Tuning a nanobody against a Paenibacillus S24 family peptidase

The target is an S24 family peptidase from an unclassified Paenibacillus, possibly a single domain of it: MPCNSPFLKILYQIISSWRRNMGKFSYRATDNSMSGDRIYIGDVLIIEETQSYLPNEICAIANQSDISMLEFRRVEETETGHRLKASNIEIKEEIREHVIIVGRVVMAYRTP

The starting nanobody, numbered sequentially like the target: EVQLVESGGGLVQAGGSLRLSCVASGIIFPLIAMAWYRQPPGNERDWVATIFRDSTAYADSVKGRFTVSRDNAKNTLYLQMNSLEPEDTATYYCWDKFLRIWGQGTLVTVSS

Predicted starting complex, target first:
Amino acid sequence: MPCNSPFLKILYQIISSWRRNMGKFSYRATDNSMSGDRIYIGDVLIIEETQSYLPNEICAIANQSDISMLEFRRVEETETGHRLKASNIEIKEEIREHVIIVGRVVMAYRTP
Amino acid sequence: EVQLVESGGGLVQAGGSLRLSCVASGIIFPLIAMAWYRQPPGNERDWVATIFRDSTAYADSVKGRFTVSRDNAKNTLYLQMNSLEPEDTATYYCWDKFLRIWGQGTLVTVSS
């Protein structure tokens, strides 16, 4: 995907907005995509804002249609995009050309 | 735990103004994706306004009349409502999108 597309310009603006708060925030998980890591719907995730990641880290990825909706995957770079891996065996890995990585999960806990 | 408490509702004449407040307590990290919703009597809860960091968005029915803002030092979300109409009569709710928690609501009644 060329970096000059209107889509990439919008994504860049969104990413820049996220980067201005270089801290941590809480997010309640909305699915079981990382259940292999014992992260389930309703768990509170502590997310460190960053676009830096390692393949073993769980990344928070913003939805392109609603940048405040997050999904969680481990991410590997490929020649054509990014390989997204859930730890839930029912969720197949996918290749996505563009991802908006807003942070990484540093803690998870379950509220009563 | 995080709690949201709205205040500032009441009875107001058409054309008048009110400012609603939503105070967040129990937060460790800043709340960055928040919204106002309203539920007219006998109807569904409708989206009114969103604030995501420094960005705001509004429902068409309130654009130009309502302003959402935030004071991070006071952990308070505001909704300034001007030029109120009887159709604005509703219970107004504060919502945190990341934690998926609602406030208790504050009633606004606009009389003709």

All structures and outcomes here are computed predictions, and none has been confirmed by experiment.

Problem: The nanobody's F98, in CDR3, rests against target W18, F25, Y27 and S68, and its backbone hydrogen-bonds to target R28. Should F98→L go into affinity maturation?

Solution: No; predicted binding falls, and no reliable pose emerges. Leucine probably fills this aromatic patch less well than a ring.

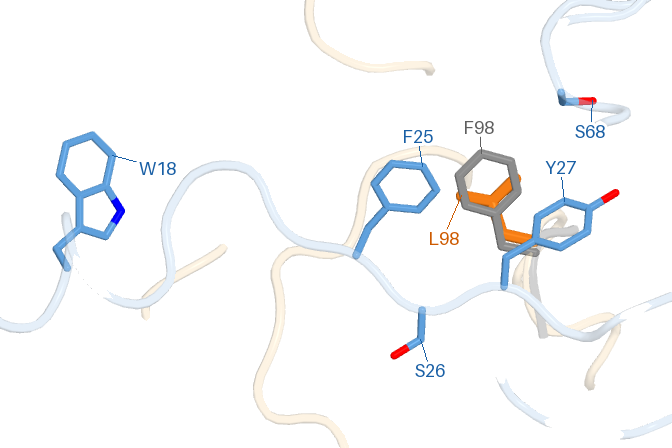
F98→L near target W18, F25 and Y27, with the old side chain gray, the new one orange and target residues blue. Only one of the repeated predictions is pictured each time, with dashes for its possible hydrogen bonds; the description keeps to bonds found in a majority of the models.

Problem: Nanobody R53 pairs with target E49, D54 grazes target R20, and L99 and R100 both touch target R28. Is a variant with R53→K, D54→T, L99→Y and R100→A a stronger binder?

Solution: No, it is predicted to be much weaker. Its placement is uncertain, and no single swap can be blamed.

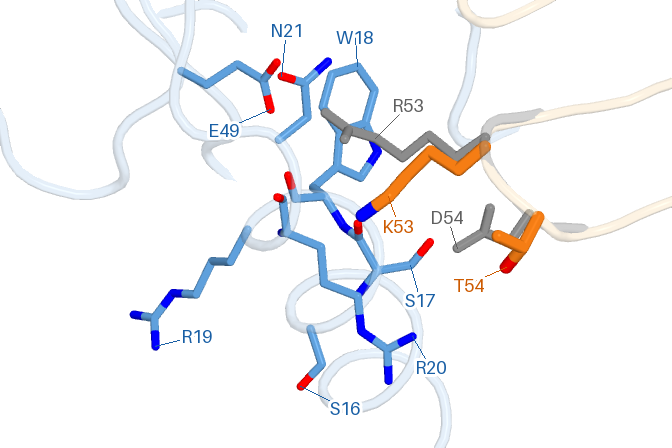
R53→K and D54→T overlaid on the parent pose, near target W18, R20 and E49.

Problem: Nanobody F29 touches target F25, I32 and F52 touch target W18, and K97 pairs with target D66. Do F29→G, I32→R, F52→Y and K97→Q together give tighter, looser or the same binding?

Solution: Looser, by prediction, with no dependable pose. Lost hydrophobic contact could contribute, but the effects cannot be separated.

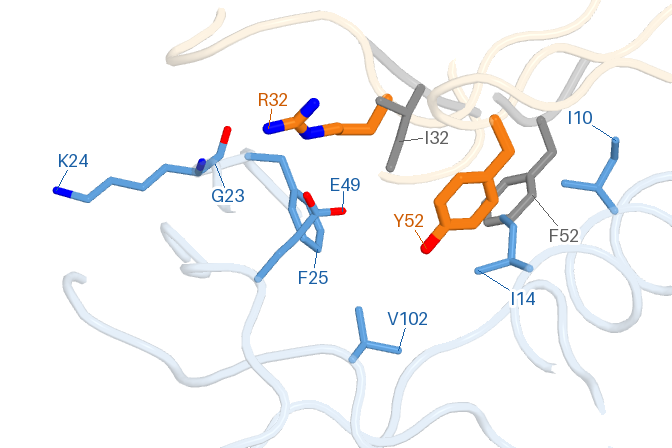
F52→Y and I32→R with target I10, I14, K24, F25 and E49.

Problem: Besides its salt bridge to target D66, the nanobody's K97 hydrogen-bonds to target S68 and touches M69. Is K97→R worth it?

Solution: Not for binding; no change is expected. Arginine keeps both polar links and reaches target F7, so it appears to do much the same job. The parent sequence stays.

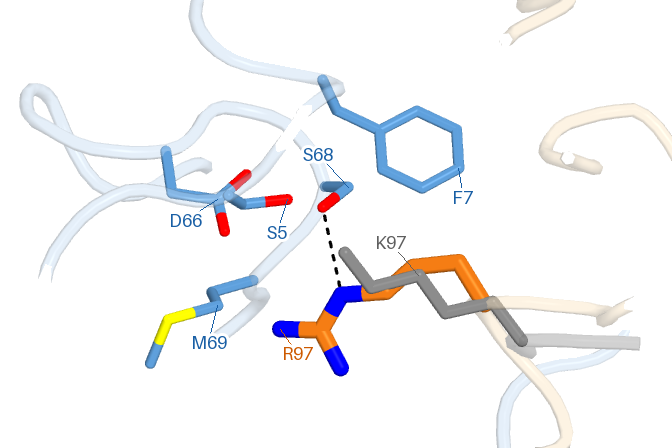
K97→R among target F7, D66, S68 and M69.

Problem: In CDR1, nanobody F29 lies on the target's strand residues K24, F25 and I46. Is it true that F29→T would impair recognition?

Solution: Not true; predicted recognition improves. Threonine keeps all three contacts and adds hydrogen bonds to the backbone and side chain of target S26. A small polar residue seems to suit this strand, using partners that a phenyl ring cannot. T29 joins the parent sequence.

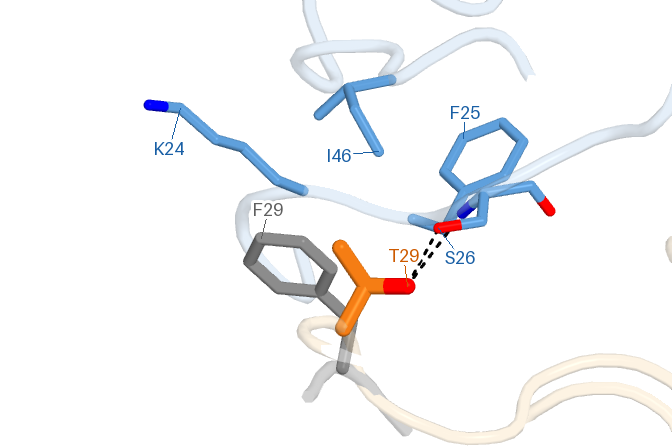
F29→T beside target K24, F25, S26 and I46.

Problem: Nanobody I28 touches target I46, R53 and D54 pair with target E49 and R20, and L99 lies on target S26, Y27 and V44. Should I28→D, R53→Q, D54→S and L99→F go forward?

Solution: No; predicted binding drops sharply, leaving no trustworthy pose. Removing both salt bridges may matter, though neither loss is tested alone here.

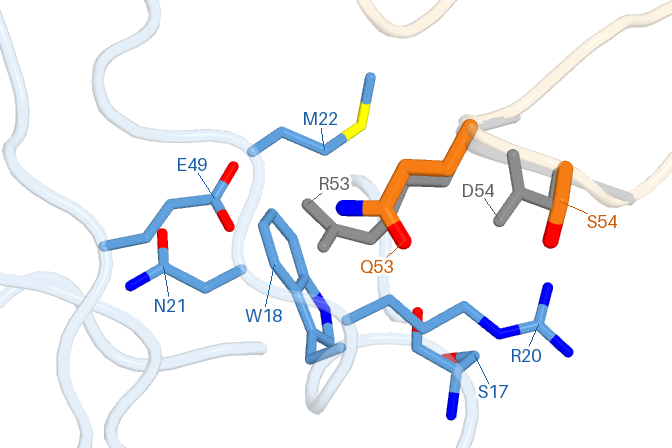
R53→Q and D54→S overlaid on the parent pose, near target W18, R20 and E49.

Problem: Nanobody T29 bonds to target S26, D54 pairs with target R20, and F98 and L99 both touch target Y27. Does combining T29→S, D54→W, F98→I and L99→V make a stronger binder?

Solution: No, a far weaker one is predicted, with no clear placement. Losing the F98 ring would fit the first trial, but any of the swaps could contribute.

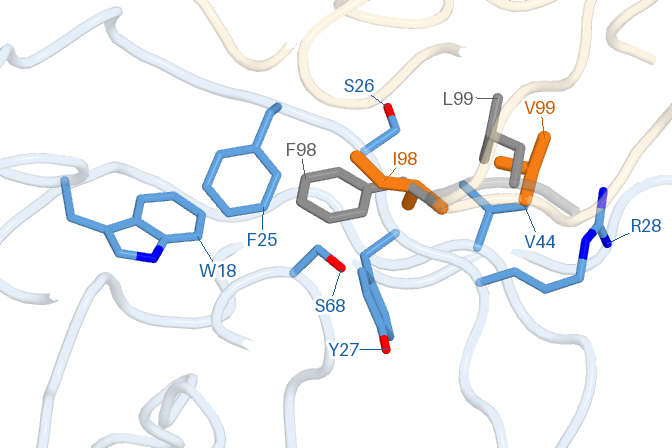
F98→I and L99→V overlaid on the parent pose, near target W18, F25, Y27 and V44.

Problem: Nanobody L99 sits against target S26, Y27 and V44, with a backbone hydrogen bond to R28. What is the verdict on L99→D: tighter, looser or the same?

Solution: Much looser in the model, which finds no convincing pose. Aspartate probably pays heavily for shedding water against this partly nonpolar surface.

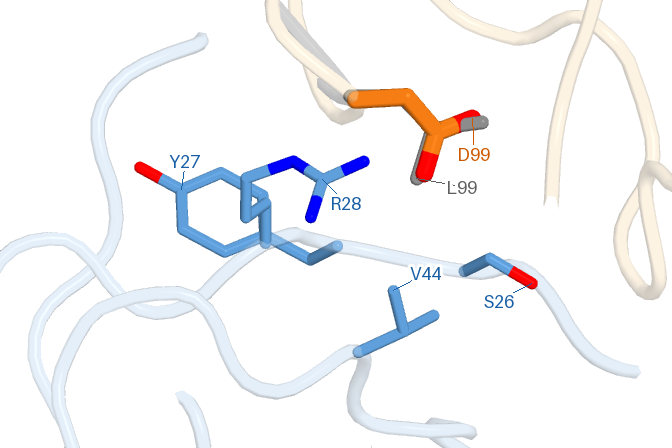
L99→D overlaid on the parent pose, beside target S26, Y27, R28 and V44.

Problem: The nanobody's K97 still holds target D66 and S68 through polar bonds. Is K97→L worth a try?

Solution: Probably, yes; a gain in binding is predicted. The pose shifts, leucine settles against target F7, I67 and S68, and nanobody F52 reaches target I14. Nonpolar contact and the new fit apparently outweigh the salt bridge. L97 is carried forward.

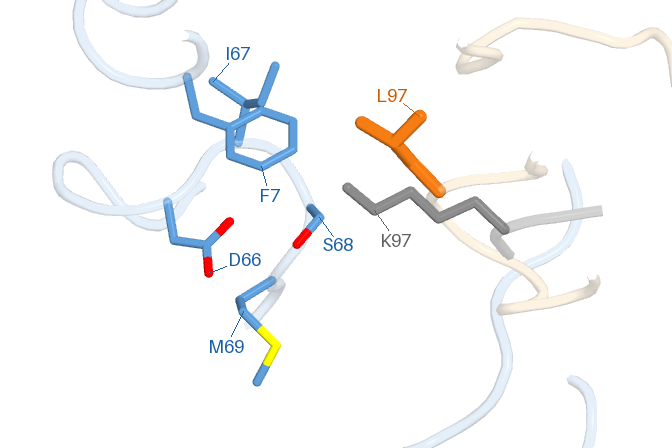
K97→L among target F7, D66, I67 and S68.

Problem: Nanobody T50, in CDR2, only brushes target I10. Is it true that T50→A would impair recognition?

Solution: True, and the predicted loss is large. Alanine touches target F7, and the contacts do not explain the drop.

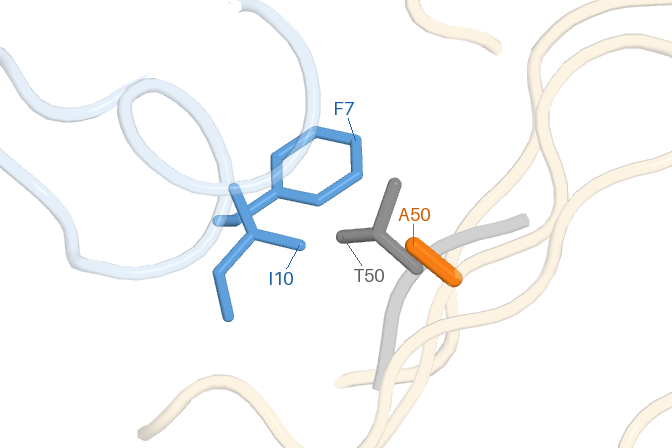
T50→A near target F7 and I10.

Problem: Nanobody S55, also in CDR2, touches the target's helix residue Q13. Should S55→T go into affinity maturation?

Solution: Optional; predicted binding is about level. Threonine meets target I14 instead, apparently an even trade. The parent sequence keeps serine.

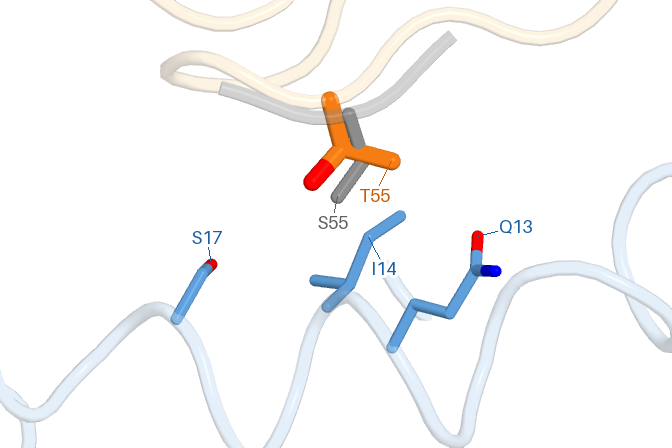
S55→T beside target Q13, I14 and S17.

Problem: In the shifted pose, nanobody L99 touches target S26 and Y27 and retains its backbone bond to R28. Is the L99→D variant a stronger binder now?

Solution: No, it is again predicted to be far weaker, without a reliable pose. Even with target R28 nearby, a negative charge seems unwelcome.

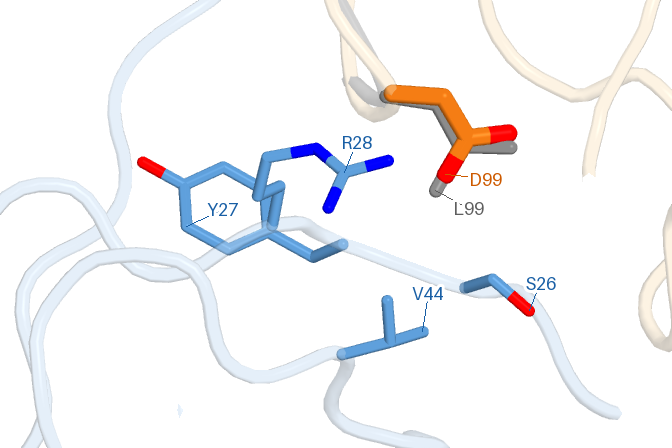
L99→D overlaid on the current parent pose, near target S26, Y27, R28 and V44.

Problem: In CDR3, nanobody R100 rests on target T30 and hydrogen-bonds to the backbone of target S68. Does R100→Q give tighter, looser or the same binding?

Solution: Far looser, by prediction. Glutamine just skims T30 and loses the hydrogen bond. Nanobody F52 and L97 also leave target I67, and the salt bridge to target R20 breaks. Arginine's reach may steady the wider interface.

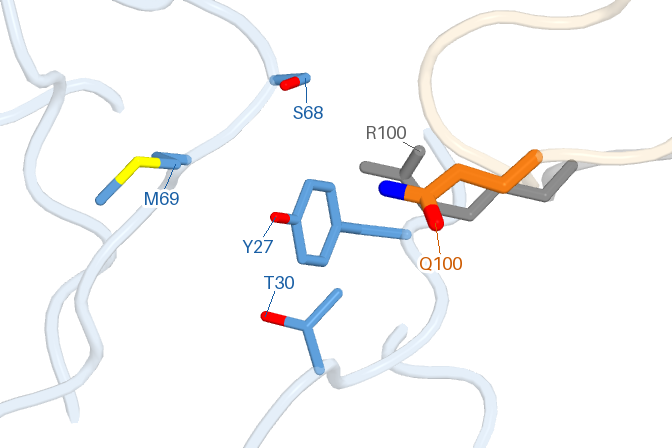
R100→Q near target Y27, T30, S68 and M69.

Problem: Nanobody L31 has no lasting target contact, while I32, S55 and A57 touch target F25, Q13 and I10, respectively. Are L31→P, I32→L, S55→I and A57→N worth making together?

Solution: Probably, yes; predicted binding rises. L32 spans target W18 and F25, I55 covers both Q13 and I14, N57 stays on I10, and P31 makes no regular contact. Broader hydrophobic coverage may help, but the credit belongs to the group. All four enter the parent sequence.

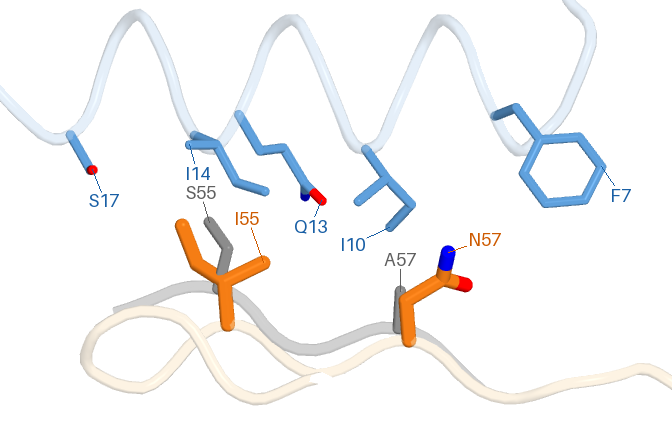
S55→I and A57→N along target F7, I10, Q13 and I14.

Problem: Nanobody L32, F52 and F98 all touch target W18, and I55 touches target I14. Is it true that L32→N, F52→R, I55→L and F98→N would impair recognition?

Solution: True; a steep fall is predicted. The nanobody moves, and the new residues land around target Q51 to P55. Making three hydrophobic partners of W18 polar at once probably undoes the original fit, though their shares are unknown.

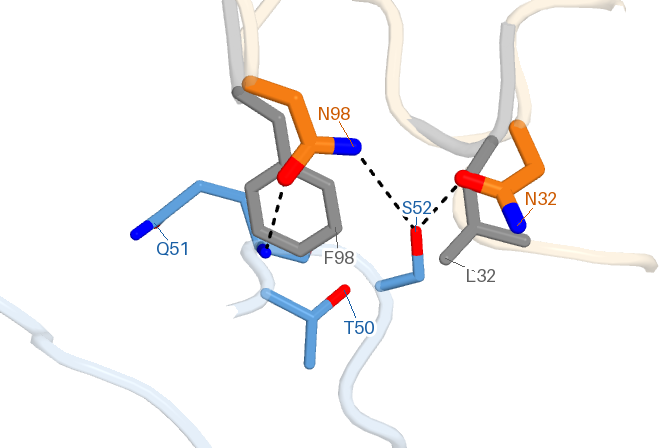
F98→N and L32→N, with the old binder overlaid on the new pose, near target T50, Q51 and S52.

Problem: In CDR2, nanobody R53 hydrogen-bonds to target S17, lies against W18 and M22, and forms a salt bridge with E49. Should R53→Y go forward?

Solution: No; predicted binding weakens. Tyrosine touches target I14 and hydrogen-bonds to E49, but the S17 bonds vanish, as does the neighboring salt bridge to target R20. A neutral ring seems a poor substitute for a flexible, positive chain.

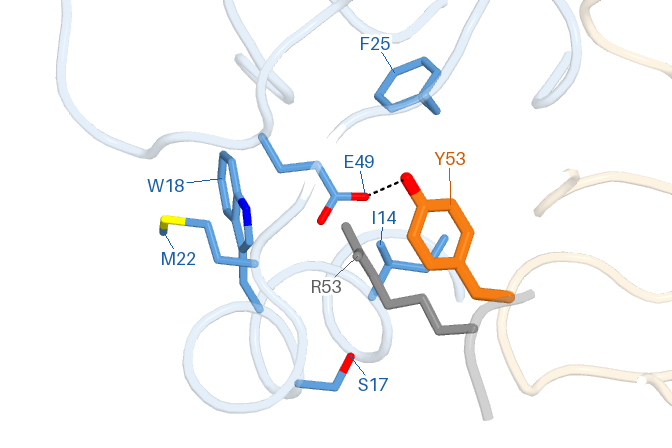
R53→Y among target I14, S17, W18, M22 and E49.

Problem: The parent sequence still uses R53 to link target S17 and E49. Is the R53→K variant a stronger binder?

Solution: No, it is predicted to bind about as well. Lysine keeps the E49 salt bridge and the contacts with W18 and M22, and bonds to the backbone of target S17 and R20. Length and charge appear to be what count. Arginine stays.

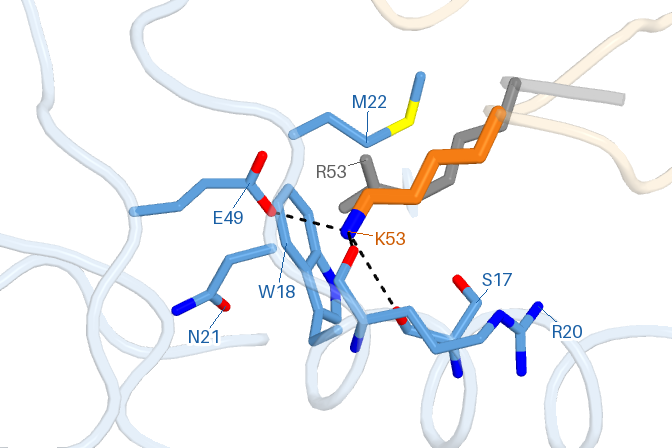
R53→K among target S17, W18, R20, M22 and E49.

The best design carries F29→T, L31→P, I32→L, S55→I, A57→N and K97→L. It has a confidently modelled interface and is predicted to bind far better than the start: EVQLVESGGGLVQAGGSLRLSCVASGIITPPLAMAWYRQPPGNERDWVATIFRDITNYADSVKGRFTVSRDNAKNTLYLQMNSLEPEDTATYYCWDLFLRIWGQGTLVTVSS

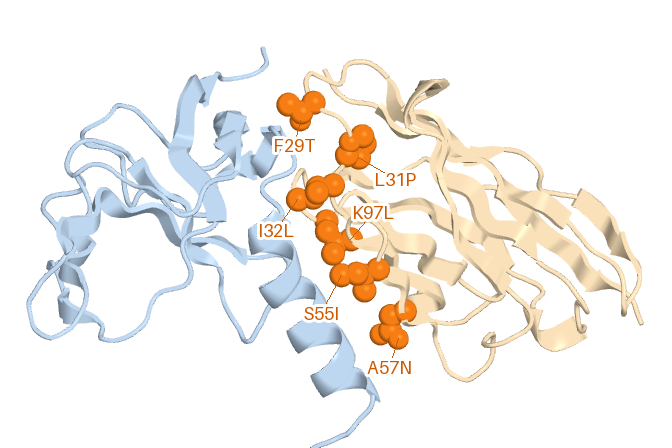
The final complex, with the target pale blue, the nanobody pale orange and side chains that differ from the start as orange spheres.

For this target, the predictions favor hydrophobic cover around its W18, F25 and Y27, supplied by the nanobody's aromatic F98 together with L32, F52 and L99. They also favor leucine at nanobody position 97, against target I67 and S68, and the group of swaps that puts I55 on the target's helix.

The preferred polar contacts are specific: nanobody T29 for target S26, arginine or lysine at 53 for target E49, and R100 for the backbone of target S68. Nanobody D54 pairs with target R20, though it is never changed alone. The predictions argue against leucine at 98, aspartate at 99, tyrosine at 53, glutamine at 100 and making the partners of W18 polar. They also favor keeping T50, however little of the target it touches.